Researcher: Which surface of the target does this antibody Fv cover?

Modeller: The modelled site spans several strands, a short loop and the C-terminal tail of an RNA-binding S4 domain-containing protein from Alphaproteobacteria. Every structure and outcome here is computed, with nothing measured in an assay.

Researcher: The target sequence is: MDRQRLDKWLWHARVVKTRTDAAALVAKGRVRINGARQTSPGHAVKAGEVLTITLDSRVRILKITGFAERRGDSAAARAIYVDLQPAPE

The starting Fv is: VH: QVQLVQSGAEVKKPGSSVKVSCKASGGTFSDKYVHWVRQAPGQGLEWMGGILPKYGTTDYNQRFKGRVTITADESTSTAYMELSSLRSEDTAVYYCAREAKDNSDLKLLYYWGQGTLVTVSS VL: DIVMTQTPLSLSVTPGQPASISCRSSQSLKNSNGVEYLHWYLQKPGQSPQLLIYFVTIQQSGVPDRFSGSGSGTDFTLKISRVEAEDVGVYYCMQALQYPYTFGQGTKLEIK

Modeller: H: and L: mark the binder's heavy and light chains, and target residues have no prefix. Numbering runs sequentially along each chain.

Researcher: I'm deciding whether to order L:N33D/L:F55L. Is it predicted to bind better or worse than the start?

Modeller: L:Asn33 is in CDR-L1 and L:Phe55 in CDR-L2. The start has no reliable pose, so their contacts are unknown. Predicted binding is about the same, and the mutant's pose is also uncertain. The start remains our template, the best design so far.

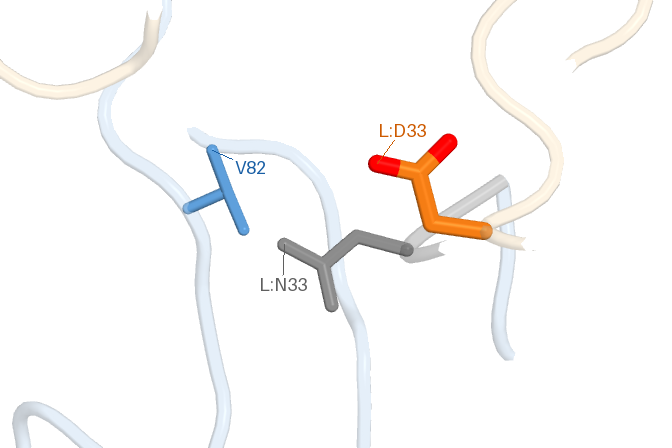
L:N33D is shown near Val82, with the old side chain gray, the new one orange and target residues blue. In every panel, a dashed line is a polar contact in that particular model; the discussion ignores those that don't recur across predictions.

Researcher: Does H:A100V/L:F55R show enhanced predicted affinity?

Modeller: This enlarges H:Ala100 in CDR-H3 and puts a positive charge in place of L:Phe55. Predicted affinity is diminished. Without a dependable pose, I can't blame either mutation individually.

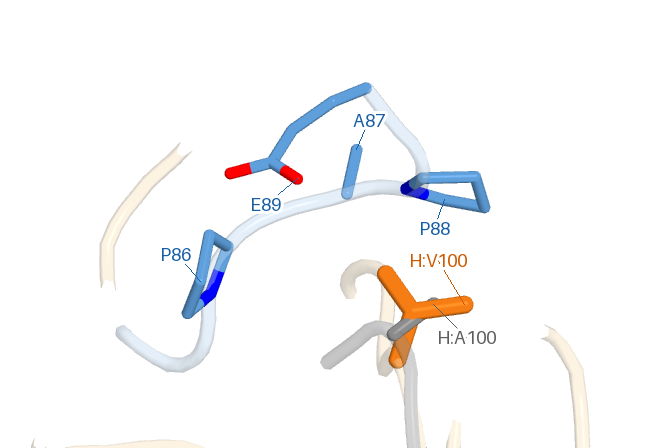
H:A100V is shown with Pro86, Ala87, Pro88 and Glu89, the old binder laid onto the new pose.

Researcher: Suppose someone swaps in L:I58W. Would that be an upgrade?

Modeller: L:Ile58 in CDR-L2 becomes a bulky aromatic, and the prediction is a downgrade. The binder's placement is too uncertain to say why.

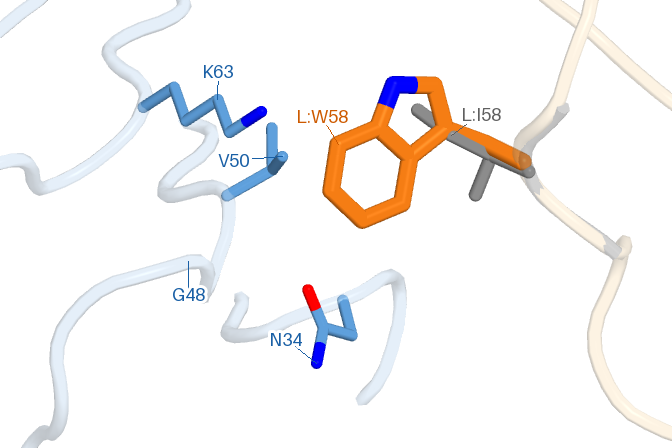
L:I58W is shown with Asn34, Gly48, Val50 and Lys63, the old binder superimposed on the new pose.

Researcher: Tell me what H:L106P does to affinity.

Modeller: Replacing H:Leu106 in CDR-H3 with proline lowers predicted affinity. Proline restricts the backbone and offers less hydrophobic surface, but there is no trustworthy pose to support either explanation.

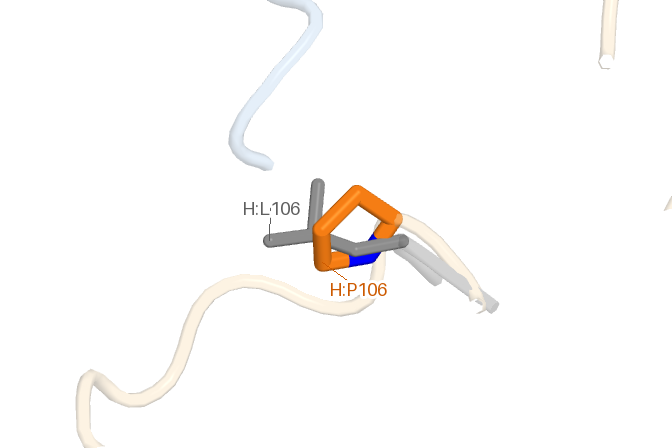
H:L106P is shown with the old binder laid onto the new pose and no target residue near enough to draw.

Researcher: Is binding preserved in H:D102G?

Modeller: H:Asp102 is in CDR-H3, its contacts unknown. Predicted binding is preserved and greatly improved, so this becomes the template. The pose is now confident, yet H:Gly102 only grazes Gln85 and Ala87. Losing the charge or gaining backbone freedom may let the loop settle against the tail.

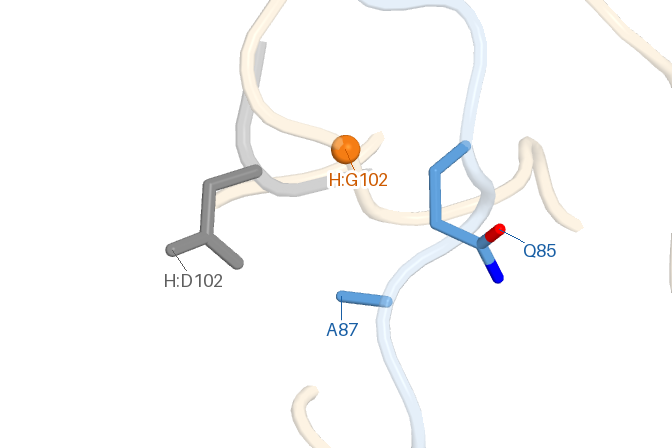
H:D102G is shown with Gln85 and Ala87, the old binder superimposed on the new pose.

Researcher: Does L:T57L bind better or worse than the template?

Modeller: L:Thr57 in CDR-L2 rests against Asn34. The mutant is predicted to bind better and becomes the template. Leucine keeps that contact and reaches Val50, although the salt bridge from L:Asp65 to Arg32 disappears. The added hydrophobic contact probably accounts for the gain.

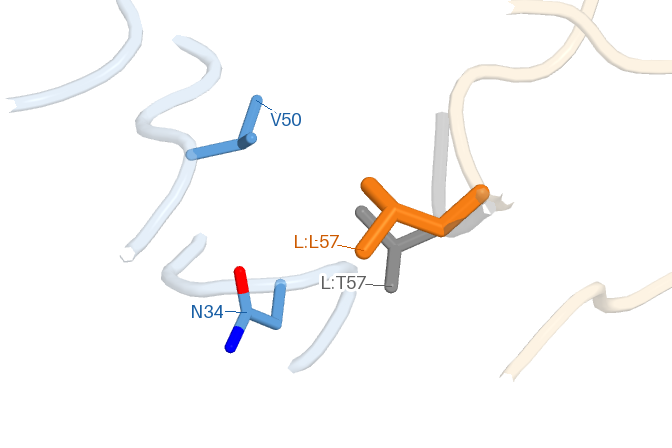
L:T57L is shown with Asn34 and Val50.

Researcher: Does H:Y111K enhance affinity?

Modeller: H:Tyr111 in CDR-H3 hydrogen-bonds to Glu89. Predicted affinity is diminished. Despite a charge complementary to Glu89, lysine finds no lasting partner. The H:Thr28 backbone also loses its bond to Glu89, and H:Lys101 leaves Ala87 and Glu89, suggesting that tyrosine helps hold the tail in place.

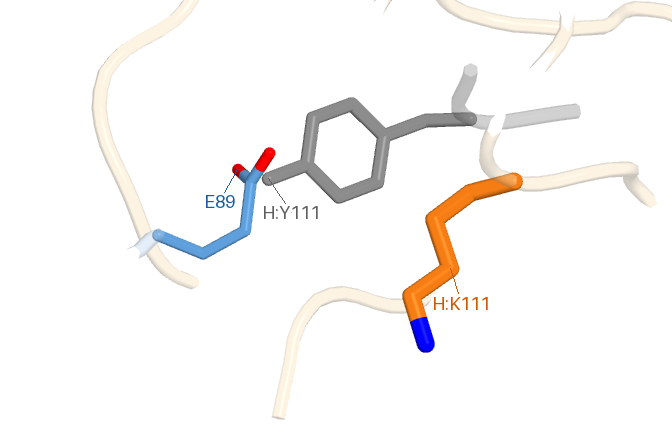
H:Y111K is shown with Glu89.

Researcher: Would swapping in L:F55W be an upgrade?

Modeller: L:Phe55 lies against Leu84. The prediction is a large downgrade. Tryptophan still touches Leu84 and hydrogen-bonds to its backbone, while H:Ala100 meets Pro86 and L:Tyr54 meets Ile61. However, L:Ile58 loses Leu84. The larger ring may disturb the fit there, though the contacts hardly explain so large a drop.

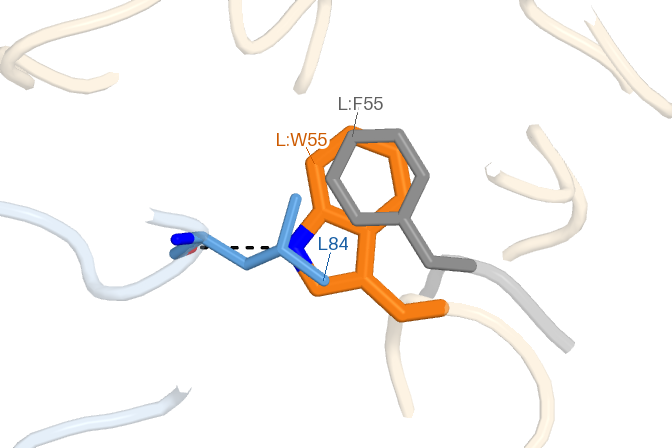
L:F55W is shown with Leu84.

Researcher: Tell me what L:V35L does to affinity.

Modeller: L:Val35 in CDR-L1 sits against Lys63 and Val82. The mutation lowers predicted affinity. Leucine keeps Lys63 but trades Val82 for Leu84. Other binder residues gain contacts with Lys63, Leu84 and Pro86, but H:Asn103 and H:Ser104 lose their hydrogen bonds to Asp83. The longer side chain may nudge CDR-H3 off that strand.

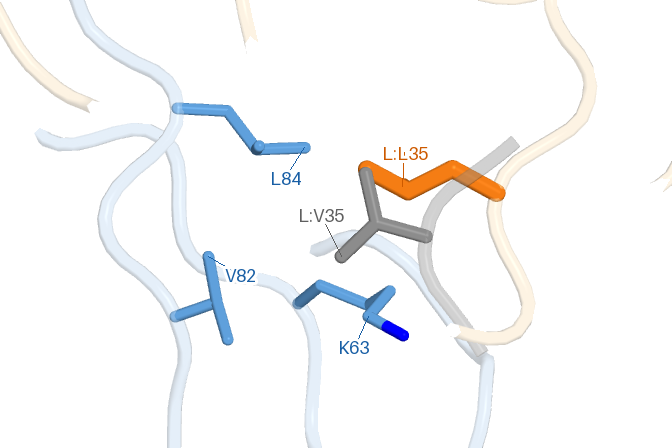
L:V35L is shown with Lys63, Val82 and Leu84.

Researcher: Is binding preserved in H:L106F?

Modeller: In this template, H:Leu106 contacts Leu84 and Pro86. Predicted binding is reduced. Phenylalanine keeps both and adds Gln85, but H:Asn103 loses its hold on Asp83. Since proline also fares worse, albeit in the starting design, leucine's shape seems to suit this spot.

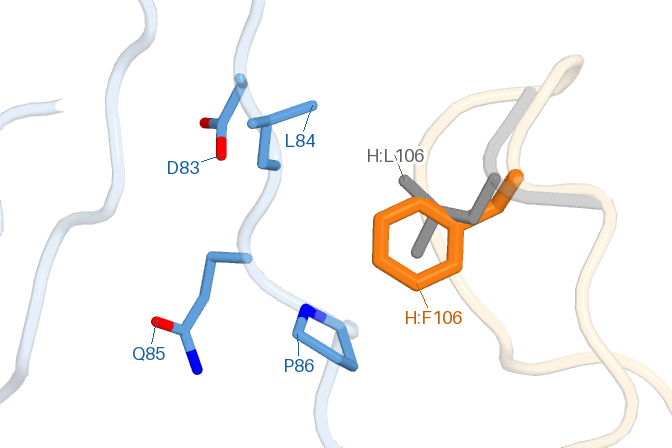
H:L106F is shown with Asp83, Leu84, Gln85 and Pro86.

Researcher: If I order H:N103P/H:S104Q, should I expect better or worse binding?

Modeller: In CDR-H3, H:Asn103 touches and hydrogen-bonds to Asp83, while H:Ser104 bonds to that residue's backbone. Expect worse. Proline still touches Asp83 and glutamine just brushes Val82 and Asp83. Losing both hydrogen bonds is the likely cost, though the mutations' shares can't be separated.

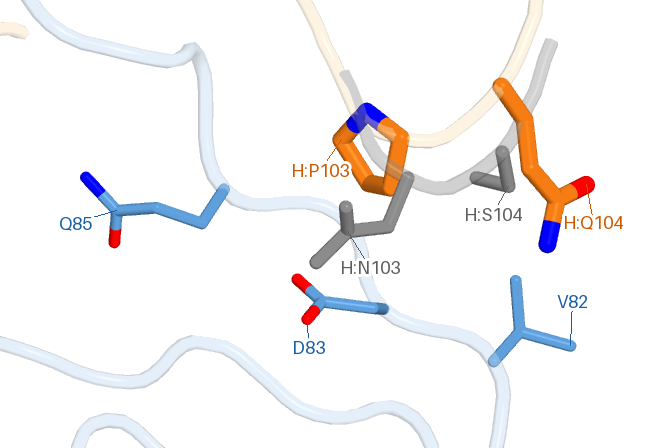
H:N103P/H:S104Q is shown with Val82, Asp83 and Gln85.

Researcher: Does H:S104N show enhanced affinity over the template?

Modeller: This replaces only the serine bonded to the Asp83 backbone. Predicted affinity is comparable, and the template keeps serine. Asparagine makes the same bond, which probably explains why it is tolerated.

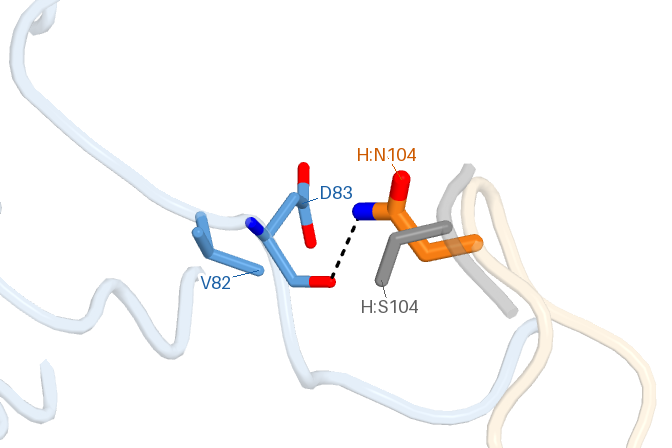
H:S104N is shown with Val82 and Asp83.

Researcher: Suppose someone swaps in H:G27R/L:Y54I. Is that an upgrade?

Modeller: H:Gly27 in CDR-H1 skims Glu89, and the framework residue L:Tyr54 rests on Pro86. The pair is a predicted downgrade. Arginine makes no stable contact, isoleucine still reaches Pro86, and H:Thr28 bonds to Glu89 through its side chain instead of its backbone. Either mutation could be responsible.

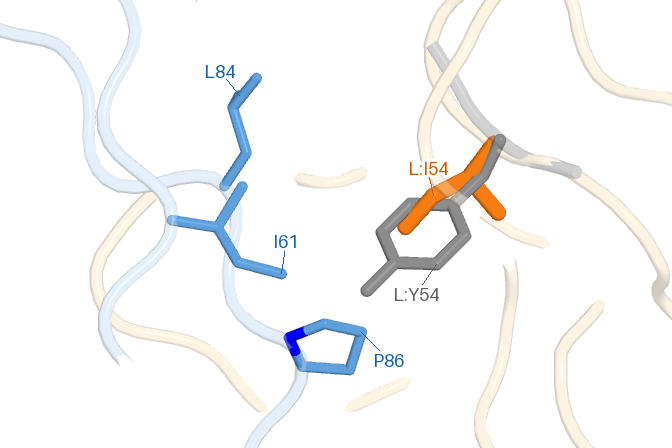
L:Y54I is shown with Ile61, Leu84 and Pro86.

Researcher: What does L:Y54V do to affinity?

Modeller: It replaces that same tyrosine on Pro86, and it lowers predicted affinity sharply. Valine has no persistent target contact. H:Lys101 and H:Tyr111 lose Glu89, although H:Lys32 gains a salt bridge to it. Aromatic rings stack well on proline, so tyrosine may position the tail better than either branched replacement.

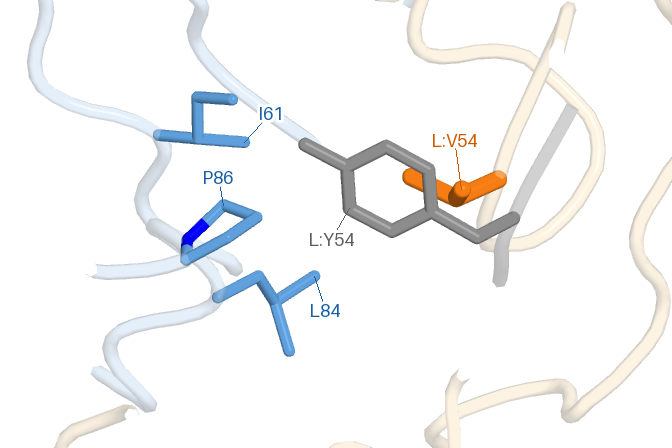
L:Y54V is shown with Ile61, Leu84 and Pro86.

Researcher: Is binding preserved in L:N33K/L:L57V?

Modeller: L:Asn33 touches Val82, and L:Leu57 touches Asn34 and Val50. Predicted binding is preserved and improved, making this the template. Both replacements keep those partners, and the salt bridge from L:Asp65 to Arg32 returns. Valine, shaped like the original threonine, may permit that bridge while still reaching Val50, but neither mutation can be credited alone.

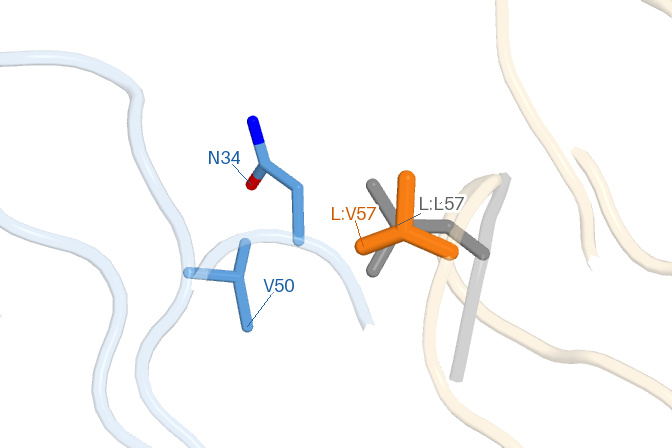
L:L57V is shown with Asn34 and Val50.

Researcher: Which design ranks highest overall?

Modeller: That last mutant, H:D102G/L:N33K/L:T57V relative to the start. It has a confident modelled interface and is predicted to bind far better than the starting Fv.

Its sequence is: VH: QVQLVQSGAEVKKPGSSVKVSCKASGGTFSDKYVHWVRQAPGQGLEWMGGILPKYGTTDYNQRFKGRVTITADESTSTAYMELSSLRSEDTAVYYCAREAKGNSDLKLLYYWGQGTLVTVSS VL: DIVMTQTPLSLSVTPGQPASISCRSSQSLKNSKGVEYLHWYLQKPGQSPQLLIYFVVIQQSGVPDRFSGSGSGTDFTLKISRVEAEDVGVYYCMQALQYPYTFGQGTKLEIK

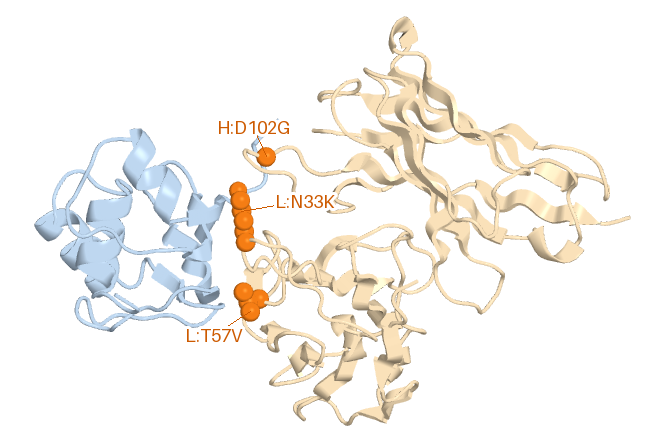
The final complex shows the target in pale blue and the binder in pale orange, with side chains that differ from the start as orange spheres.

Researcher: What does this target want from a binder?

Modeller: The predictions favor a grip running from Val82 to Glu89. Leu84 and Pro86 take hydrophobic and aromatic partners: H:Leu106, H:Tyr110, L:Tyr54, L:Phe55 and L:Ile58. Asp83 takes hydrogen bonds from H:Asn103 and from serine or asparagine at H:104. Glu89 is held by H:Tyr111, the H:Thr28 backbone and a salt bridge from H:Arg98, while H:Lys101 bonds backbone to backbone with Ala87.

They also favor glycine over aspartate at H:102, valine at L:35 against Lys63 and Val82, and an aliphatic side chain at L:57 against Val50. They disfavor extra bulk around Leu84, the prolines tried in CDR-H3, and losing L:Tyr54 or H:Tyr111. New contacts alone are a poor guide, since several mutants gain some, lose others and are predicted to bind worse.